A protein surface that mixes acidic and basic side chains with nonpolar ones poses a chemical problem: a binder has to displace water from it without leaving charges or hydrogen-bonding groups unpaired. Here the surface belongs to lipoate–protein ligase from Desulfurococcus, and the binder is an antibody Fv. All structures, and every gain, loss or tie described, are computed rather than measured.

Target sequence: MRFVKTVRGEKTVEIEVEVSDCRIKRVVFSGDFFAYPDDVVEKLEEALKDCGSDECVGEAFKEARKALLIGVEWDVLENEVRNALKTLCSSSPAED

Starting design: VH: EVQLVQSGAEVKKPGASVKVSCKASGYTFTRYWLHWVRQAPGQGLEWIGGIDPANGETKYRQKFQGRVTMTADTSTSTVYMELSSLRSEDTAVYYCARFGGPPPTRYTDDYNDVWGQGTLVTVSS VL: DVQVTQSPSSLSASVGDRVTITCRSSQSFLGDVVIYSISWYLHKPGKAPQLLIYEISKRASGVPDRFSGSGSGTDFTLTISSLQPEDFATYYCMQEGPRSRTFGQGTKVEIK

Predicted structure:
């Protein structure tokens, strides 16, 4: 299942989160933001793979937060990833 | 090499129980759910349920709720599915599966499932 | 409960034919932030199911280019552009829930 959301602030950022069996399979951050070092977002996307908990998401963002990010806040990106995981992983008997 | 190896074929009488095993190798056992899917003769694929080996959480199809129990043994990297109160319509090939491959990278897109070889369970009087 | 219905239930075709199989979910896309995943499987007697397509349109590793997937909302399609001898099998769509899976009833592709 996928979660796709556009975040509008200083810059527009699209966040795509793919989840299967309550594990992140892929995250893509795209849009008009600047990050330095230039590989920090790619490394964050790799670190988020297989996360199934808020603790795992927090650990992945811990390293990324050491880097420069302009156009969007690290808190916004992390909160949206946490929200995507919660939304796509909700247990509902009616979904069966 | 990622593998799921299932226990052998079983013959059961109506009213009995069956327990099928699925041993995982070649990957981190607790990072993926394992699912069970069956196919009865002349029928389609039917999802039964799944288990998270990390914490023992289960999800069952409503049709099987109360008759199926899934467990995981992390020390042996093995999942078990037990189906009770067997009926003739439970005659099927039972598969365990790990859905989804390793996460794609910028350089590879190696996405695939892993399926066990199947276990024939025959329920006959 | 999510229900997934395939069409047709069976078809006869010749090598080289274009084959189209459709899959309809009883559950529509809900909201603008959640997109359901549809996968397509090939299944032959005595073998485990083989993943062909995941996430509606993405080919699994080693799947030939003749297989393609498309669709949106509740309606999804598997297309085989030029049927090969090894493609005579039963095809299933599968919809992924949060922790659940729902297979369609299957489409048997037989040699004419």
């Amino acid at each position: 299942m996928r979660f796709v959301k556009t975040v509008r602030g200083e810059k527009t950022v699209e966040i795509e989160v793919e989840v299967s069996d309550c594990r992140i399979k892929r995250v893509v951050f795209s849009g008009d933001f600047f990050a330095y070092p230039d590989d920090v977002v790619e490394k964050l996307e790799e670190a988020l793979k297989d996360c199934g908990s808020d603790e795992c998401v927090g650990e992945a963002f811990k390293e990324a937060r050491k880097a420069l990010l302009i156009g969007v806040e690290w808190d916004v990106l992390e909160n949206e990833v946490r929200n995507a995981l919660k939304t796509l992983c909700s247990s509902s008997p009616a979904e069966d | 090499e990622v593998q799921l190896v299932q226990s052998g074929a079983e013959v059961k009488k109506p009213g009995a129980s069956v327990k099928v095993s699925c041993k995982a190798s070649g990957y981190t056992f607790t990072r993926y759910w394992l699912h069970w899917v069956r196919q009865a003769p002349g029928q389609g694929l039917e999802w039964i349920g799944g288990i998270d080996p990390a914490n023992g959480e289960t999800k069952y199809r409503q049709k099987f709720q109360g008759r199926v129990t899934m467990t995981a043994d992390t020390s042996t990297s093995t999942v078990y599915m037990e189906l009770s109160s067997l009926r003739s319509e439970d005659t099927a090939v039972y598969y365990c599966a790990r859905f989804g491959g390793p996460p794609p990278t910028r350089y590879t897109d190696d996405y695939n499932d892993v399926w066990g070889q199947g276990t024939l369970v025959t329920v006959s009087s | 409960d999510v229900q997934v219905t395939q069409s047709p239930s069976s078809l006869s075709a010749s090598v080289g034919d274009r084959v189209t199989i459709t899959c309809r979910s009883s559950q529509s896309f809900l909201g603008d932030v959640v997109i359901y995943s549809i996968s397509w499987y090939l299944h032959k007697p005595g073998k485990a199911p083989q993943l062909l397509i995941y996430e509606i349109s993405k080919r699994a590793s080693g799947v030939p280019d003749r297989f393609s997937g498309s669709g949106s909302g509740t309606d999804f399609t598997l297309t085989i552009s030029s049927l090969q001898p090894e493609d005579f099998a039963t095809y299933y769509c599968m919809q992924e829930g949060p922790r659940s899976r729902t297979f369609g009833q299957g489409t048997k592709v037989e040699i004419k």

Binder residues are marked heavy or light, and numbering runs sequentially along each chain rather than following an antibody scheme. Each step is made on the best design so far and compared with it.

Step 1 combines heavy Arg31→Phe in CDR-H1 with heavy Phe99→Met in CDR-H3, and predicted binding is weaker. Neither the starting design nor this variant can be placed reliably on the target, so contacts cannot explain the loss.

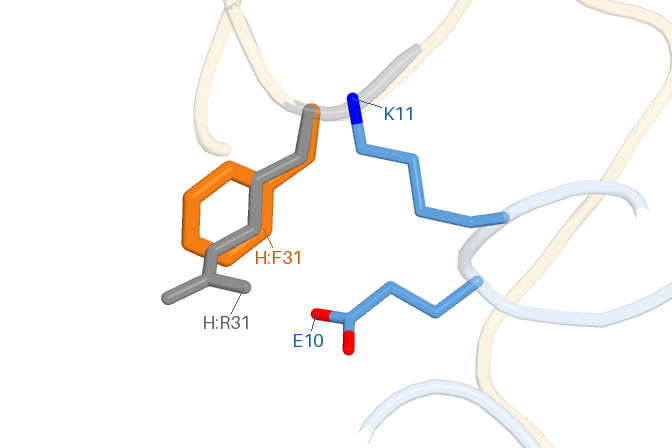
Heavy Arg31→Phe near target Glu10 and Lys11, with the old binder overlaid on the new pose, the old side chain gray, the new one orange and target residues blue. Throughout, dashed lines are the polar contacts of just the one model drawn; the text follows the consensus of the predictions, so the two can differ.

Step 2, heavy His35→Tyr in CDR-H1, gives a predicted loss. Tyrosine is larger and hydrogen-bonds differently, but with both poses uncertain, the cause is unknown.

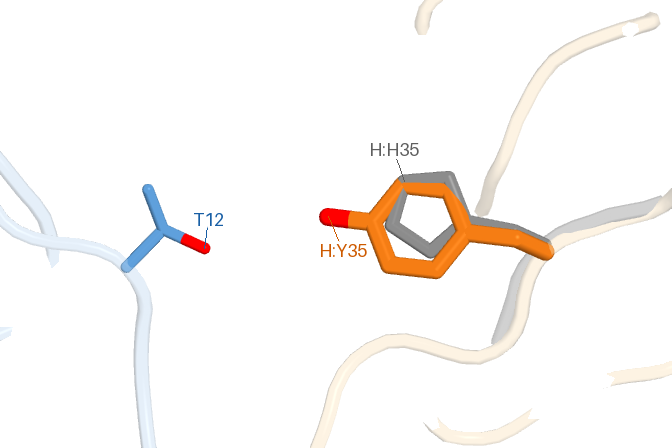
Heavy His35→Tyr near target Thr12, with the old binder overlaid on the new pose.

Step 3 makes heavy Pro104→Ile and heavy Thr105→Asn in CDR-H3, leaving predicted binding about the same. No dependable binding mode emerges, and the pair is not kept.

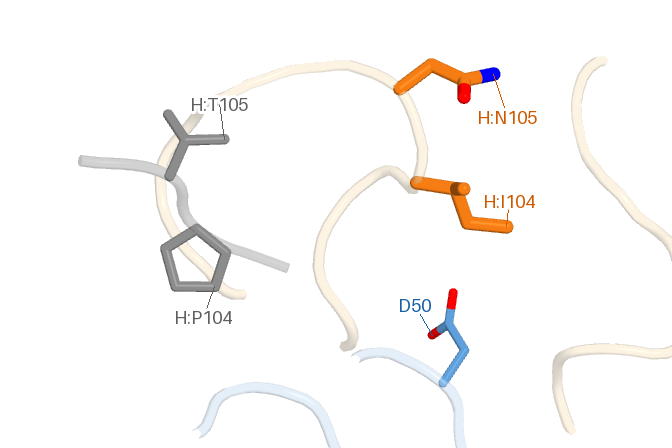
Heavy Pro104→Ile and Thr105→Asn near target Asp50, with the old binder superimposed on the new pose.

In step 4, light Tyr36→Trp in CDR-L1 accompanies light Ser100→Arg in CDR-L3, and the modelled interaction gets weaker. Both side chains grow and one gains a charge, but there are no trustworthy contacts to implicate either.

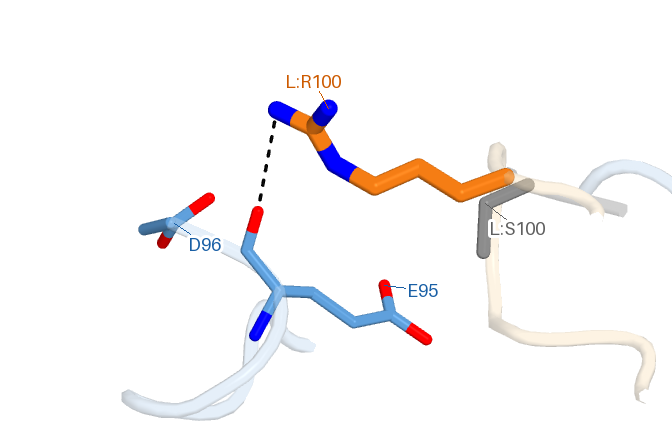
Light Ser100→Arg with target Glu95 and Asp96.

Step 5, heavy Arg31→Glu with heavy Trp33→Lys, is predicted to diminish binding. The pair reverses a charge and removes an aromatic ring in CDR-H1. Placement remains doubtful, and the two effects cannot be separated.

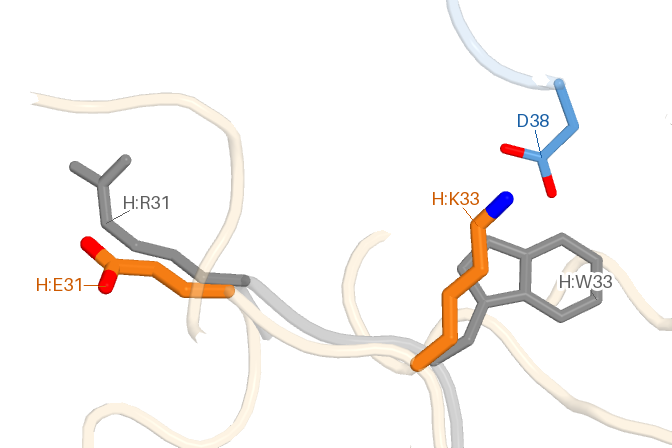
Heavy Trp33→Lys and Arg31→Glu near target Asp38, with the old binder overlaid on the new pose.

With light Asp32→Met in step 6, predicted binding is weaker. CDR-L1 trades an acid for a flexible nonpolar side chain, though what either touches is unresolved.

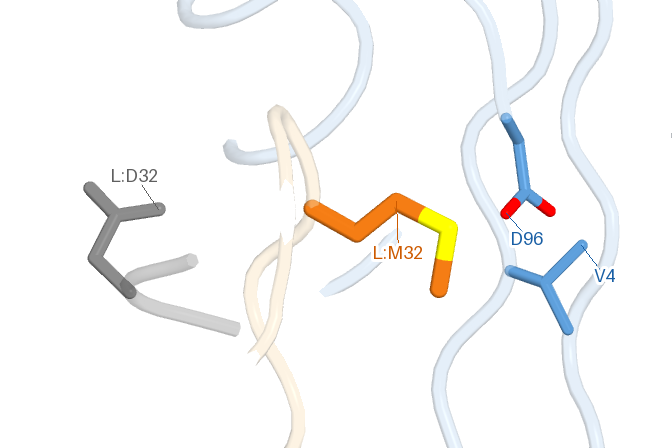
Light Asp32→Met near target Val4 and Asp96, with the old binder superimposed on the new pose.

Step 7 tries light Arg101→Trp in CDR-L3, for a predicted loss. A positive charge gives way to a bulky ring, in a complex too uncertain to interpret.

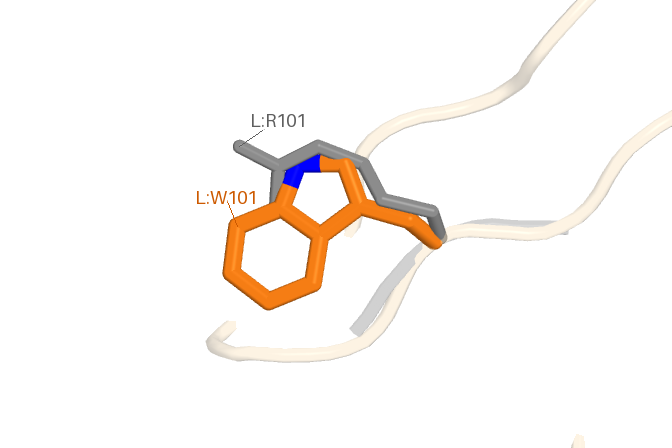
Light Arg101→Trp, with the old binder overlaid on the new pose and no target residue near enough to draw.

In step 8, light Glu96→Leu in CDR-L3 makes the modelled interaction weaker. Leucine cannot make glutamate's side-chain hydrogen bonds, but neither model is reliable enough to show whether that is the reason. The starting design is still the best design so far.

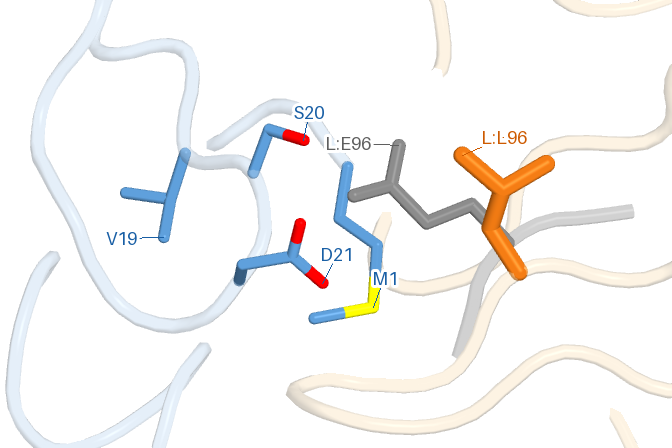
Light Glu96→Leu with target Met1, Val19, Ser20 and Asp21.

Step 9, light Tyr36→Pro in CDR-L1, brings a large predicted gain and is carried forward. The binder now adopts a well-defined pose, although the proline only grazes target Met1. So little contact hardly explains the gain. Proline restricts the backbone and may hold the loop in a shape that suits the target, or removing the large ring may make room. Both readings fit the loss with tryptophan here in step 4, though that variant had a second substitution.

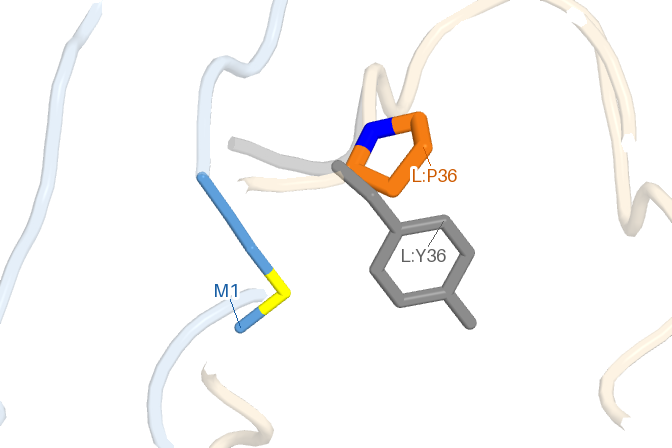
Light Tyr36→Pro with target Met1.

Step 10 makes light Pro98→Ala in CDR-L3, which is predicted to boost binding and is kept. The proline rests against target Met1, Leu88 and Cys89. Alanine retains the contact with Cys89 and forms main-chain hydrogen bonds with the backbone of target Asp21 and Cys22. Unlike proline, it has an amide hydrogen to donate and more backbone freedom, which plausibly helps it pair with this loop. Elsewhere, heavy Arg106 gains a salt bridge to target Glu45, heavy Trp33 loses a hydrogen bond to the backbone of target Asp21, and light Asp1 parts from the similarly charged target Asp96.

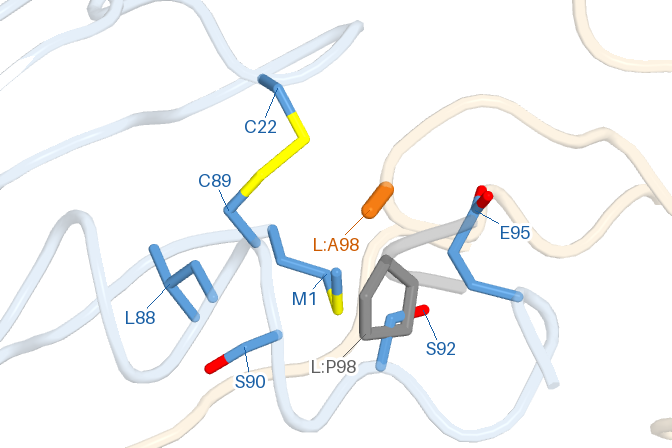
Light Pro98→Ala with target residues including Met1, Cys22, Leu88 and Cys89.

For step 11, heavy Asp52→Trp in CDR-H2, predicted binding is weaker. Aspartate forms a salt bridge with target Arg23, whereas tryptophan only lies against it, which suggests that charge pairing is worth more here than bulk. Heavy Trp33 regains its bond to target Asp21, but heavy Pro103 loses contact with target Lys49, as does light Ile35 with target Val4. The aspartate stays.

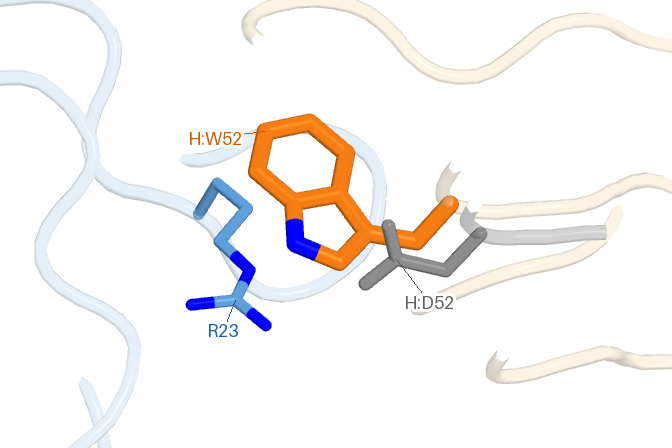
Heavy Asp52→Trp with target Arg23.

Step 12 pairs light Val33→Asn in CDR-L1 with light Gly97→Leu in CDR-L3, and the modelled interaction gets stronger. Like valine, the asparagine lies against target Phe3 and Lys5 and bonds backbone to backbone with target Val4, but it also packs against that residue. The glycine only brushes target Met1 and Ser92, while leucine settles against Met1, a suitably nonpolar partner. Light Glu96 gains a hydrogen bond to the backbone of target Asp21, while heavy Pro103, light Phe29 and light Ile35 lose their packing on target Lys49, Met1 and Val4, respectively. Neither substitution can be credited alone, and both are carried forward.

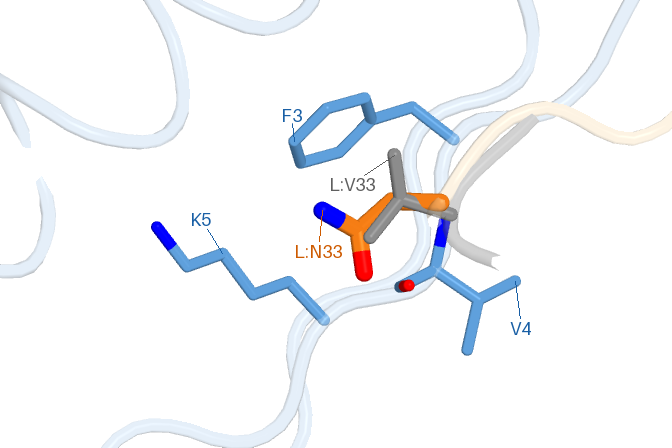
Light Val33→Asn with target Phe3, Val4 and Lys5.

Step 13, heavy Ala54→Gln in CDR-H2, is predicted to be roughly neutral. Alanine scarcely reaches target Arg23, and glutamine hydrogen-bonds to it. Light Ala98 also picks up a backbone bond to target Asp21 and contact with target Ser92. The glutamine's bond may merely repay the cost of shedding water and ordering a flexible side chain. The substitution is not kept.

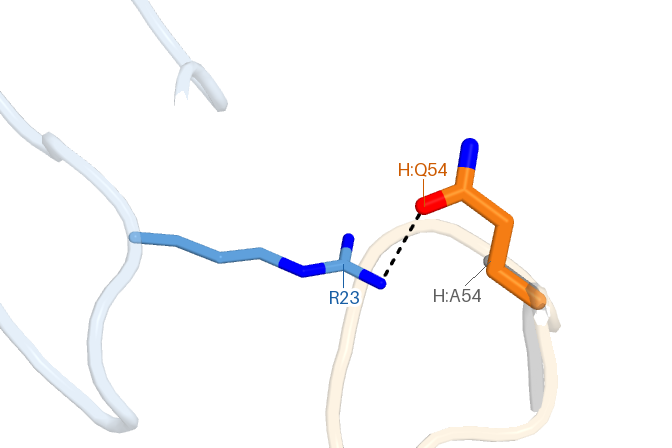
Heavy Ala54→Gln with target Arg23.

In step 14, heavy Arg106→His in CDR-H3 leaves the modelled interaction essentially unchanged. The salt bridge to target Glu45 disappears, and histidine makes only glancing contact with target Glu46 and Lys49. That bridge therefore seems to contribute little. The best design so far retains arginine.

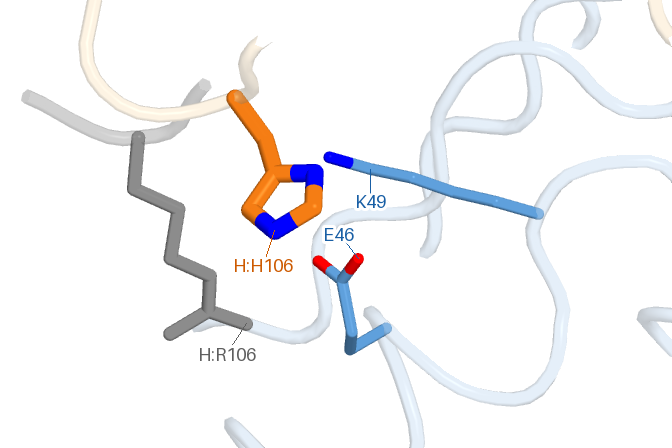
Heavy Arg106→His near target Glu46 and Lys49, with the old binder overlaid on the new pose.

Step 15 makes light Arg99→Leu in CDR-L3, a predicted gain that is kept. Arginine packs against target Cys22, while leucine covers both Asp21 and Cys22, so a compact, uncharged side chain may fit this loop better. Changes in CDR-L2 could also contribute: light Glu55 gains backbone-mediated hydrogen bonds with target Met1 and Arg2, and light Lys58 forms a salt bridge with target Glu18.

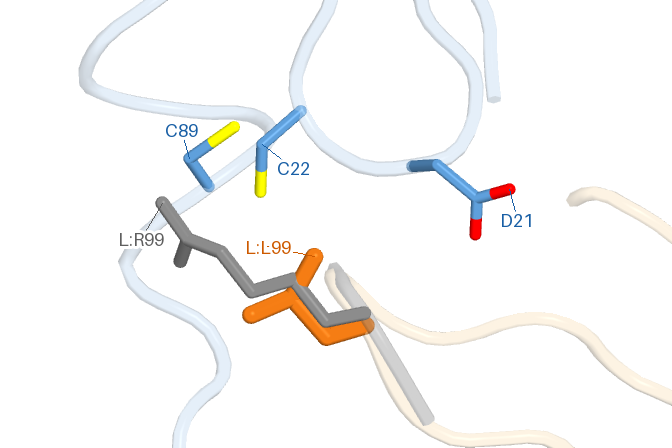
Light Arg99→Leu with target Asp21, Cys22 and Cys89.

The best design overall carries light Val33→Asn, Tyr36→Pro, Gly97→Leu, Pro98→Ala and Arg99→Leu, with the heavy chain unchanged. Its predicted binding is far stronger than that of the starting design, and its interface is modelled with confidence.

Final design: VH: EVQLVQSGAEVKKPGASVKVSCKASGYTFTRYWLHWVRQAPGQGLEWIGGIDPANGETKYRQKFQGRVTMTADTSTSTVYMELSSLRSEDTAVYYCARFGGPPPTRYTDDYNDVWGQGTLVTVSS VL: DVQVTQSPSSLSASVGDRVTITCRSSQSFLGDNVIPSISWYLHKPGKAPQLLIYEISKRASGVPDRFSGSGSGTDFTLTISSLQPEDFATYYCMQELALSRTFGQGTKVEIK

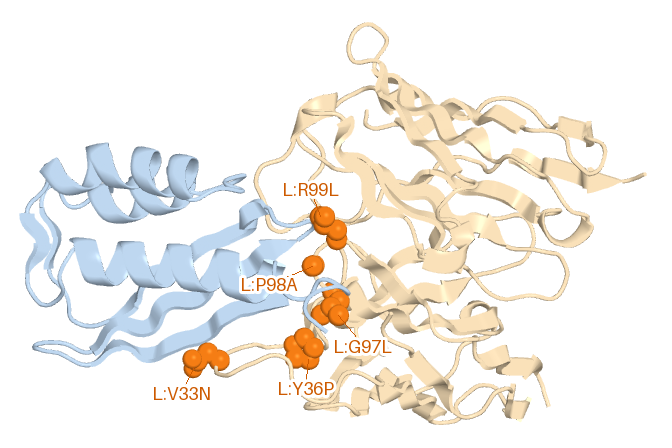
The whole final complex, with the target pale blue, the binder pale orange and side chains that differ from the start as orange spheres.

For this target, the predictions favor a CDR-L1 that pairs with the N-terminal strand. Light Asn33 and Ile35 bond backbone to backbone with target Val4 and Arg2, with light Pro36 probably shaping the loop. Around them, light Val34 rests on target Leu88 and light Ser37 on target Met1. In CDR-L3, they favor nonpolar side chains at light positions 97 to 99: leucine against target Met1, alanine against Cys89, and leucine against Asp21 and Cys22.

They also favor complementary partners for the site's charges. Target Asp21 takes a salt bridge from light Arg101, a hydrogen bond from heavy His35 and packing from heavy Trp33, while light Glu96 bonds to its backbone and to target Ser20. Heavy Arg31 pairs with target Asp50, heavy Asp52 with target Arg23, light Glu55 with target Arg2, and light Lys58 with target Glu18, although some like charges remain close together.

The predictions argue against a large aromatic at light position 36, proline at light position 98, tyrosine at heavy position 35, and hydrophobic replacements for heavy Asp52, light Glu96 or light Arg101. They show no clear reward for an extra hydrogen bond at heavy position 54 or for the salt bridge at heavy position 106.